# Side-chain requirements for a nanobody against an ADP-ribosyl-(dinitrogen reductase) hydrolase

A surface that mixes aromatic rings with charged and amide groups poses a chemical problem: a binder must cover the rings without stranding polar groups that give up their water. The site examined here, on the ADP-ribosyl-(dinitrogen reductase) hydrolase from Xanthomonadales, is such a surface, spanning helices, strands and loops. All structures and binding effects come from computation, not experiment.

Target sequence: MIIPEPILAKIGTASHGNVSRREVEECFFNNAGRYATDTRPEHRSHGGSPTYWFVAETNHRRLLKIMFVRDGQDIHLKSAYPAAVHVAELFNRKTK

Starting nanobody: EVQLVESGGGLVQAGGSLRLSCAASGSISRFFIMRWYRQAPGKQRELVASIMNSGRTRYVDSVKGRFTISRDNAENTLYLQMNSLKPEDTAVYYCWDLDILEGLRNYWGQGTQVTVSS

The two are predicted to dock like this:
Amino acid sequence: MIIPEPILAKIGTASHGNVSRREVEECFFNNAGRYATDTRPEHRSHGGSPTYWFVAETNHRRLLKIMFVRDGQDIHLKSAYPAAVHVAELFNRKTK
Amino acid sequence: EVQLVESGGGLVQAGGSLRLSCAASGSISRFFIMRWYRQAPGKQRELVASIMNSGRTRYVDSVKGRFTISRDNAENTLYLQMNSLKPEDTAVYYCWDLDILEGLRNYWGQGTQVTVSS
Repeated sequence: MIIPEPILAKIGTASHGNVSRREVEECFFNNAGRYATDTRPEHRSHGGSPTYWFVAETNHRRLLKIMFVRDGQDIHLKSAYPAAVHVAELFNRKTK
Repeated sequence: EVQLVESGGGLVQAGGSLRLSCAASGSISRFFIMRWYRQAPGKQRELVASIMNSGRTRYVDSVKGRFTISRDNAENTLYLQMNSLKPEDTAVYYCWDLDILEGLRNYWGQGTQVTVSS
């Protein structure tokens, strides 16, 4: 997993909920193997790849939304921030 | 399509050890996360251990200190070393992976039986 330095700095701010690299990694471990895609045209990455996202807890029961893209044989984090309850519900509906 | 084949299961007495293998039909360097799950009769499938492509690992509490997950990219194989086995470890063990090359697909093995007698 690749977290670009600008992304790491952004998610670590108070306005994005003080999310650490460790918390993002915990969410990937804690995810039950379900991933949603963002199908909105304005949210496609450069080069046309879809953004993937999921909602999972950290090891301290903090609920996060994680957004990433595929790049070769790895993933690149795009964003991470605290998930509202309705975002978690949307995730569950989209990944059934 | 990636195929996963588990092996190394069997019957073992409590306190014994087994090493499970999961051979992939292709290079495992493409897998972002690999995991072992298990399913005991009448129970839901549960996570046992995970390993990321970074080499970082995670275990459920019931197996910590007894089980070790590892991967060998040269052999295209995932391993689970199981020590100090208990009757409650009796289950079908499945390997699972997350392949990021073809749209973030996951694949399951067919399972290998582990039976721990008292």

Numbering is sequential along each chain rather than following an antibody scheme. All mutations are in the binder, and each variant is built on and compared with the best design so far, called the working design.

## Variant 1

Phe32→Asp replaces a CDR1 ring resting on target Met1, Phe28 and Ile75, and Leu104→Glu replaces a CDR3 side chain lying against target Tyr35, Tyr52, Phe68 and Arg70. Together they are predicted to make a far looser binder. No reliable pose emerges, plausibly because burying carboxylates against largely nonpolar surfaces is costly.

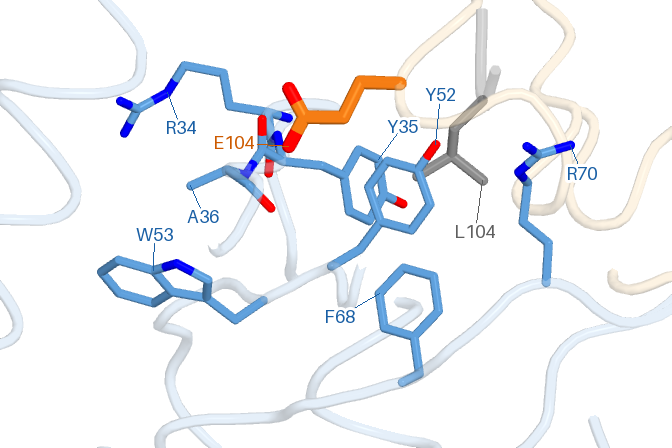
Leu104→Glu is overlaid on the earlier pose near target Tyr35, Tyr52, Phe68 and Arg70, with the old side chain gray, the new one orange and target residues blue. These views use one predicted model apiece and draw its polar contacts as dashes; the text goes by what most predictions agree on, which may be fewer bonds.

## Variant 2

Phe32→Ile alters the same ring. Arg58→Ser shortens a CDR2 residue that contacts target Phe29 and hydrogen-bonds to Asn30, while Ile100→Ser changes a CDR3 residue against target Gln73 and Asp74. The combination yields a much weaker predicted binder. Its placement is uncertain; all three side chains shrink, so lost packing is a possible cause.

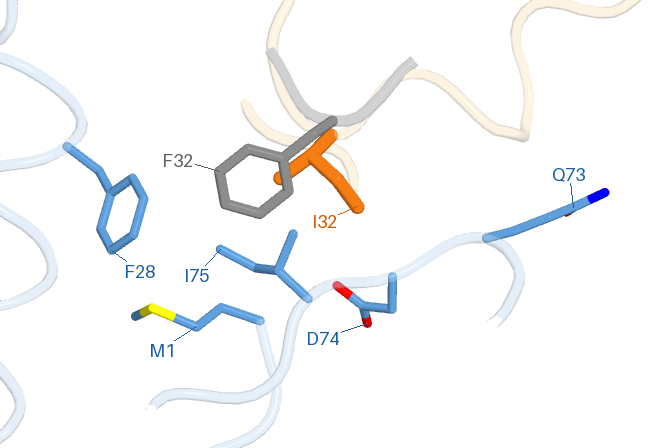
Phe32→Ile is overlaid on the earlier pose beside target Met1, Phe28 and Ile75.

## Variant 3

Arg58→Gln alone changes the partner of target Phe29 and Asn30. This variant is predicted to bind more strongly than the starting design. Glutamine keeps both contacts and adds a hydrogen bond to target Asn59, suggesting that an amide, both donor and acceptor, suits these asparagines. It enters the working design.

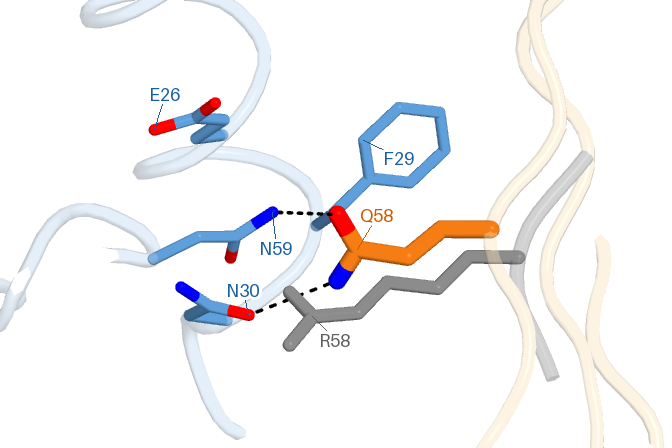
Arg58→Gln is shown with target Phe29, Asn30 and Asn59.

## Variant 4

Phe32→Trp enlarges the ring on target Phe28, and Leu104→Arg puts a charge by the target's aromatic cluster. Arg35→Gly removes a side chain that hydrogen-bonds to the target backbone at Phe28, Phe29 and Asn31. Modeling indicates a greatly weakened interface. With no dependable pose, the lost backbone bonds are only one candidate explanation.

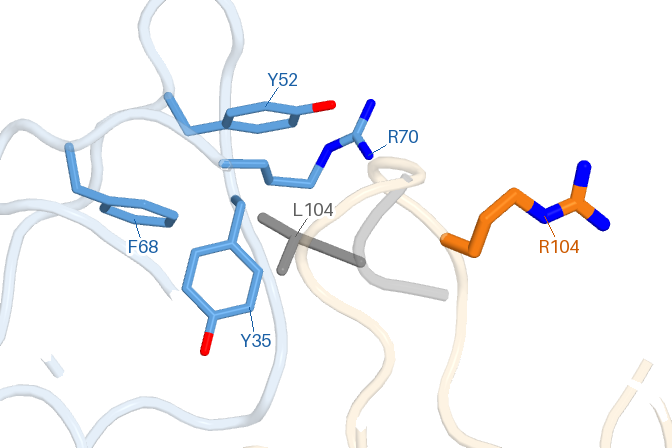
Leu104→Arg is overlaid on the earlier pose among target Tyr35, Tyr52, Phe68 and Arg70.

## Variant 5

Ile51→Val in CDR2 and Trp96→His in CDR3 change residues that graze target Phe29 and Gly33, respectively; Leu98→Asn changes one packed against target Tyr35. In the model, the set appears to impair binding. Asn98 gains a hydrogen bond to the target's Gly33 backbone, but binder Asn53 loses its bonds to target Met1 and Asp74, and binder Leu104 leaves target Arg70. These losses may outweigh the gains.

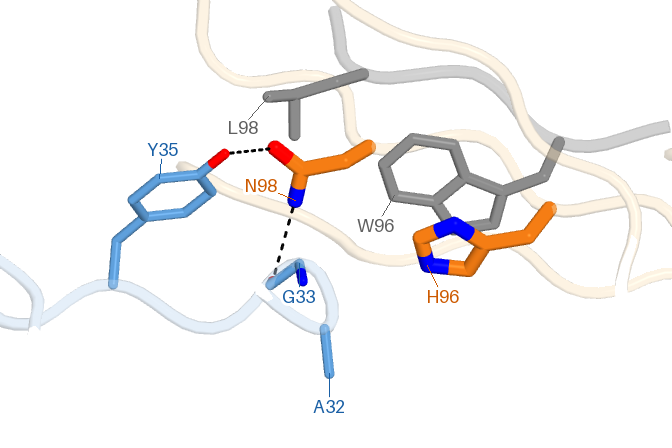
Leu98→Asn and Trp96→His are shown with target Ala32, Gly33 and Tyr35.

## Variant 6

Three CDR3 mutations come together: Ile100→Val against target Arg70, Gln73 and Asp74, Leu101→Ala against target Gln73, and Asn106→Gln at the fringe of target Gly33. They are expected to strengthen the complex. Val100 also reaches target Ile75, Ala101 forms a backbone-to-backbone hydrogen bond with target Gly72, and Gln106 bonds to the target's Gly33 backbone. Smaller side chains may let the loop settle closer, though no mutation is isolated. All three are retained.

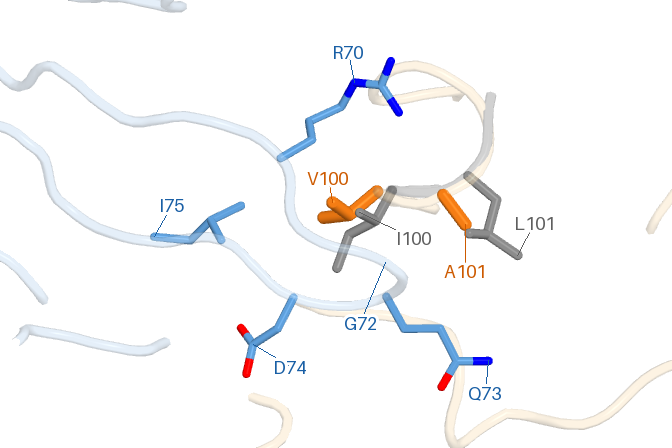
Ile100→Val and Leu101→Ala are shown with target Arg70, Gly72, Gln73, Asp74 and Ile75.

## Variant 7

Thr57→Glu changes a CDR2 residue at the margin of target Phe29. Val100→Arg and Leu104→Asn replace nonpolar residues that both contact target Arg70. The binder is predicted to become far looser than the working design. No credible pose results; crowding at position 100 and lost nonpolar contact at 104 could both contribute.

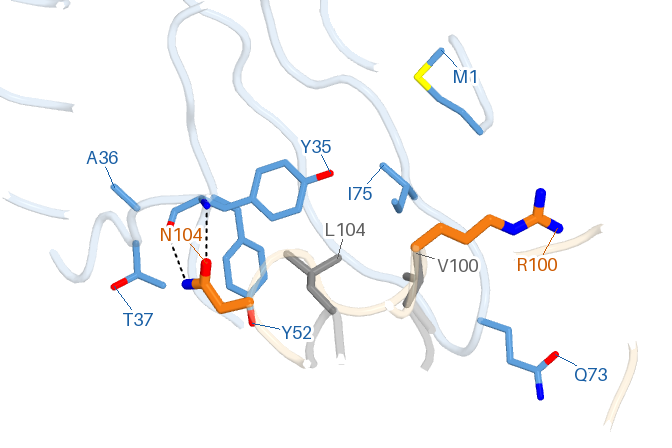
Val100→Arg and Leu104→Asn are shown with target Tyr35, Tyr52, Gln73 and Ile75.

## Variant 8

Leu104→Pro alone changes the residue on target Tyr35, Tyr52, Phe68 and Arg70. It yields a much looser predicted binder. Proline still meets the rings but not Arg70, and binder Val100 also loses its packing and backbone hydrogen bond there. Nonpolar character seems insufficient: proline's short reach and constrained backbone may disturb the loop.

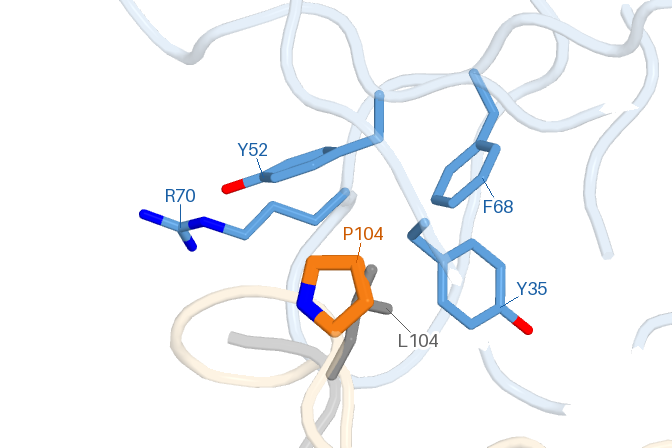
Leu104→Pro is shown with target Tyr35, Tyr52, Phe68 and Arg70.

## Variant 9

Ile33→Leu reshapes a CDR1 contact with target Phe28, and Thr57→Arg lengthens a residue that only brushes target Phe29. This variant is predicted to show stronger binding than the working design. Leu33 packs against Phe29 instead, while Arg57 stays peripheral. New hydrogen bonds link binder Ser54 to target Glu25, and binder Asp99 and the Val100 backbone to target Gln73, suggesting a broader resettling. Both mutations are carried forward.

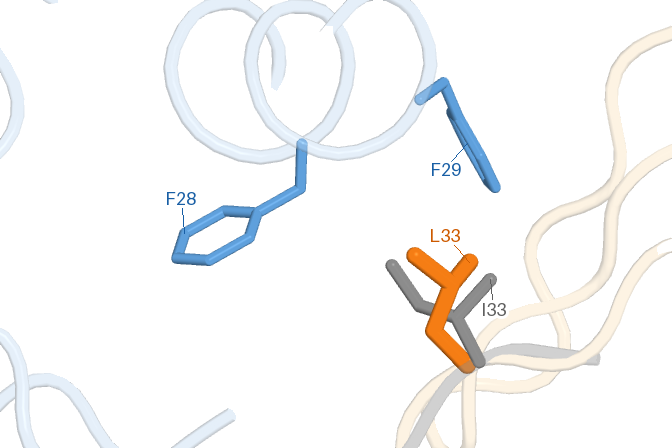
Ile33→Leu is shown with target Phe28 and Phe29.

## Variant 10

Gln58→Tyr replaces the amide that contacts target Phe29 and bonds to Asn30 and Asn59. The model indicates a weaker interface. Tyrosine keeps the Phe29 contact but neither hydrogen bond, implying that packing alone does not satisfy this position.

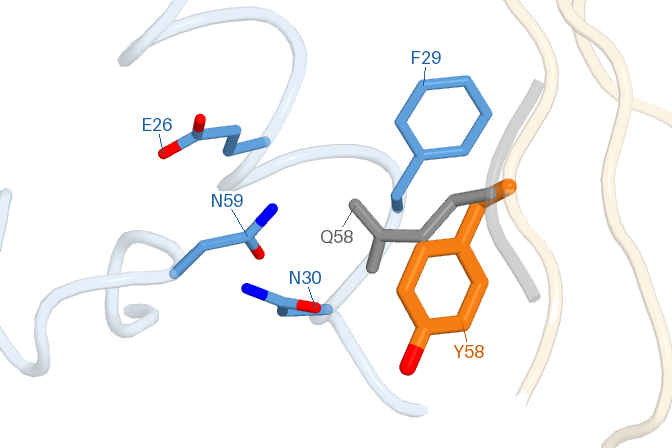
Gln58→Tyr is shown with target Phe29, Asn30 and Asn59.

## Variant 11

Leu33→Phe and Met52→Phe place rings where binder residues touch target Phe29 and, for Met52, also Glu25 and Phe28. Arg57→Asp reverses a peripheral charge. As modeled, the set appears to impair binding severely. Phe33 adds contact with target Phe28 and Phe52 with target Met1, but the hydrogen bonds gained in variant 9 disappear. Bulk may displace the binder, although the charge reversal could also matter.

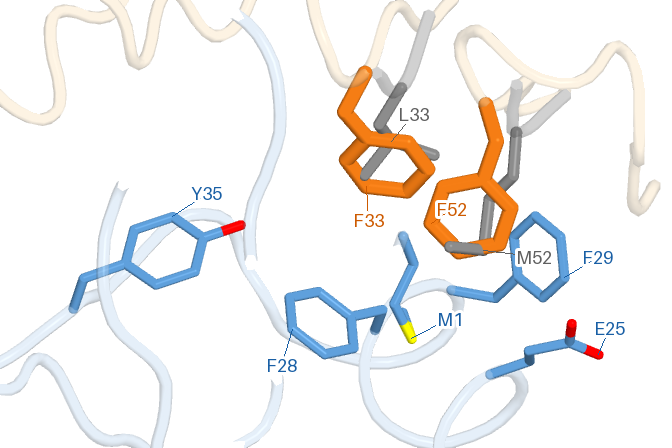
Met52→Phe and Leu33→Phe are shown with target Met1, Glu25, Phe28 and Phe29.

## Variant 12

Gly103→Glu adds a side chain where CDR3 skims target Tyr52 and Arg70, and Leu104→Asp changes the adjacent contact with the aromatic cluster. The pair is expected to weaken the complex greatly. No trustworthy pose is found, suggesting that nearby Arg70 cannot compensate for placing acids against the rings.

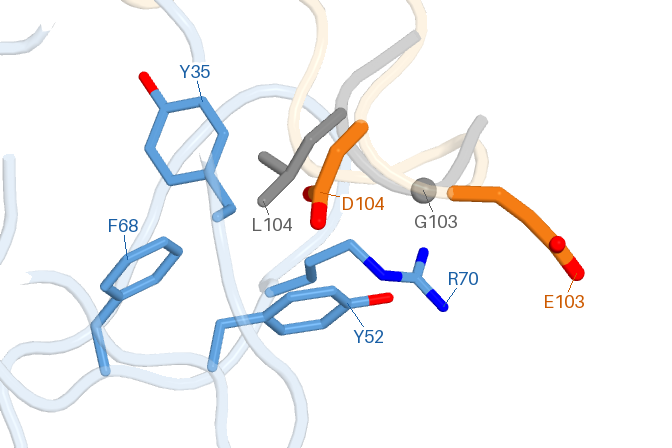
Leu104→Asp and Gly103→Glu are overlaid on the earlier pose near target Tyr35, Tyr52, Phe68 and Arg70.

## Variant 13

Ala101→Phe enlarges a residue that touches target Gln73 and bonds through its backbone to Arg70 and Gly72. Leu104→Ile shifts the branch point against the aromatic cluster. The predicted result is a looser binder. Ile104 keeps leucine's partners, but Phe101 loses the Gly72 bond, and binder Asp99 and Val100 lose their bonds to target Gln73. The larger ring may obstruct close approach, though isoleucine could share responsibility.

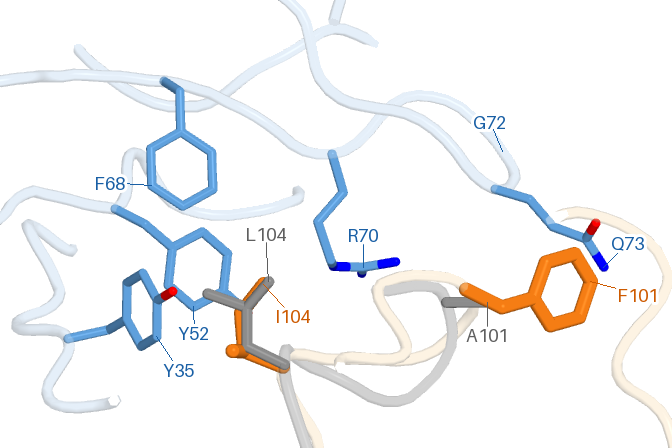
Leu104→Ile and Ala101→Phe are shown with target Tyr35, Tyr52, Phe68, Arg70, Gly72 and Gln73.

## Variant 14

Phe31→Ile changes a CDR1 residue in slight contact with target Gln73. Gln58→Glu and Gln106→Glu replace amides bonded to target Asn30 and Asn59 and to the Gly33 backbone, respectively. Together they yield a far weaker predicted binder. The pose is unresolved; glutamate resembles glutamine in shape, so its charge and inability to donate side-chain hydrogen bonds may matter.

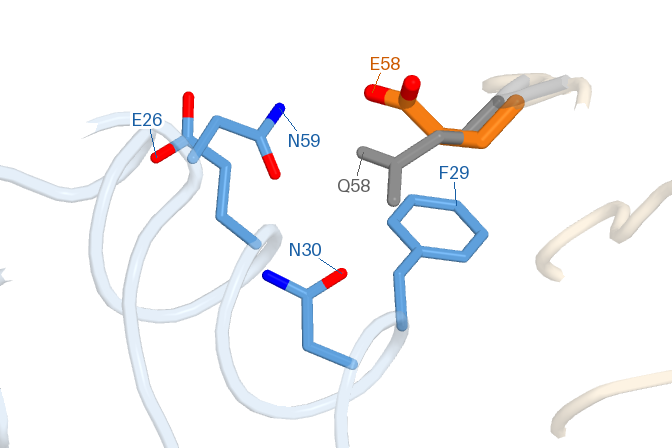
Gln58→Glu is shown with target Phe29, Asn30 and Asn59.

## Variant 15

Leu33→Lys puts a charge at the contact with target Phe29. Arg56→Ile removes a CDR2 residue that forms a salt bridge with target Glu25 but also lies near the like-charged Arg22. Val100→Leu enlarges the contact with target Arg70, Gln73, Asp74 and Ile75. This variant is expected to bind much more weakly. No convincing pose emerges, and any relief of repulsion may be outweighed by the lost salt bridge and altered packing.

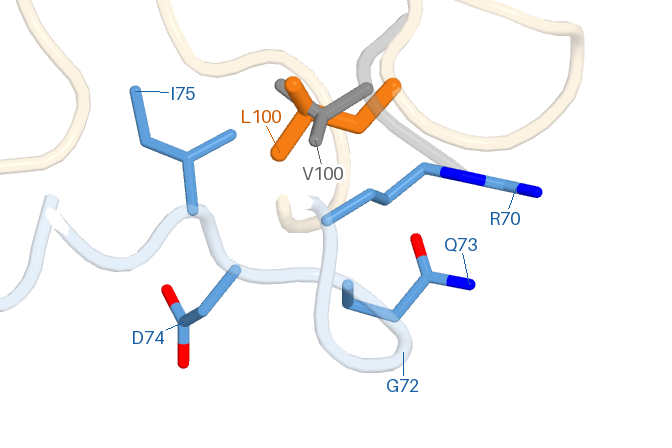
Val100→Leu is shown with target Arg70, Gln73, Asp74 and Ile75.

## Variant 16

Arg30→Gln changes a CDR1 residue at the edge of target Gln73. Modeling leaves the interface about as strong as before. The Gln30 backbone gains a hydrogen bond to Gln73 while binder Val100 loses its own, possibly an even exchange. The working design keeps arginine.

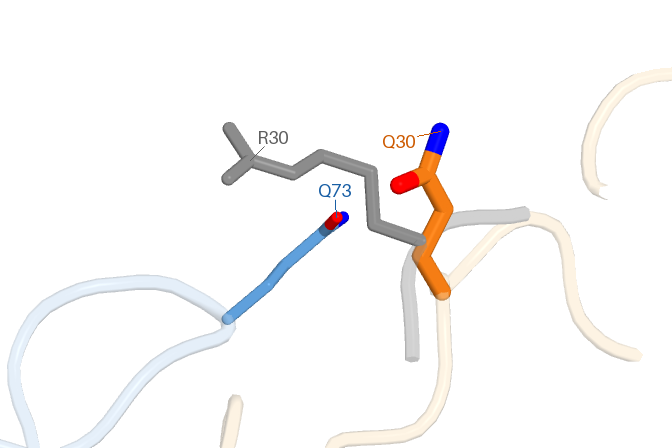
Arg30→Gln is shown with target Gln73.

## Variant 17

Ser50→Lys lengthens a small CDR2 residue lying against target Phe29. In the model, it appears to impair binding severely. No reliable pose remains, probably because a long, charged side chain cannot fit against the ring.

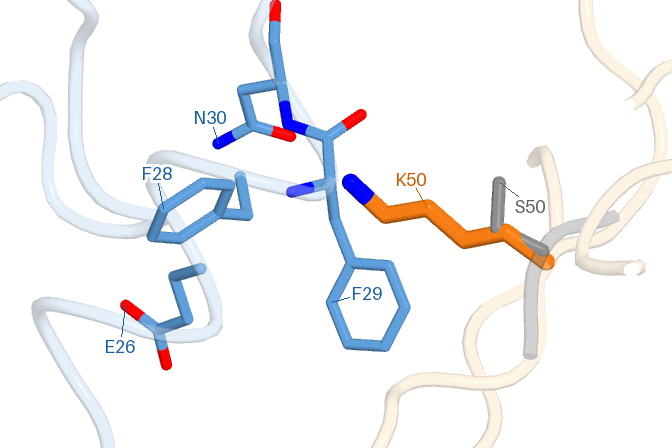
Ser50→Lys is overlaid on the earlier pose near target Glu26, Phe28, Phe29 and Asn30.

## What the predictions favor

The best design is variant 9, carrying Ile33→Leu, Thr57→Arg, Arg58→Gln, Ile100→Val, Leu101→Ala and Asn106→Gln. It is predicted to bind far better than the starting nanobody, with a confidently modeled interface.

Final sequence: EVQLVESGGGLVQAGGSLRLSCAASGSISRFFLMRWYRQAPGKQRELVASIMNSGRRQYVDSVKGRFTISRDNAENTLYLQMNSLKPEDTAVYYCWDLDVAEGLRQYWGQGTQVTVSS

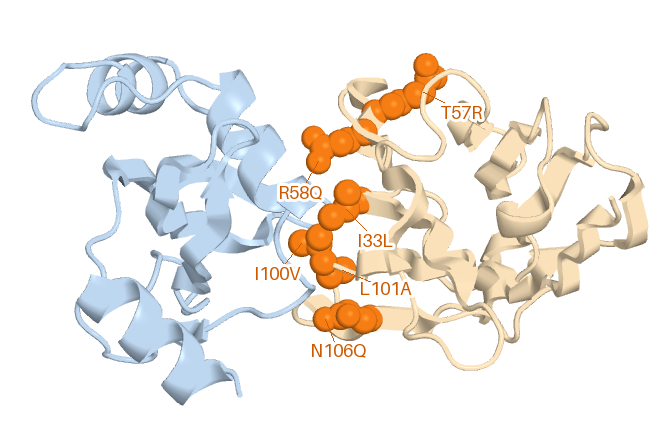
The final complex shows the target in pale blue, the binder in pale orange and side chains differing from the start as orange spheres.

Around target Phe28 and Phe29, the predictions favor nonpolar packing from binder Phe32, Leu33 and Met52, with a small residue at 50. Polar partners border this patch: binder Arg35 bonds to the target backbone, Arg56 pairs with target Glu25, and Gln58 bridges target Asn30 and Asn59.

In CDR3, they favor leucine at 104 against target Tyr35, Tyr52, Phe68 and Arg70, and compact residues at 100 and 101 that allow backbone bonding to the target's Arg70–Gln73 stretch. Binder Leu98 covers target Tyr35, and Gln106 bonds to the target's Gly33 backbone.

Single mutations argue against lysine at 50, tyrosine at 58 and proline at 104. Combined mutations suggest, less firmly, avoiding charge against the aromatic patches, acids in place of the bonding glutamines, and added bulk that costs hydrogen bonds.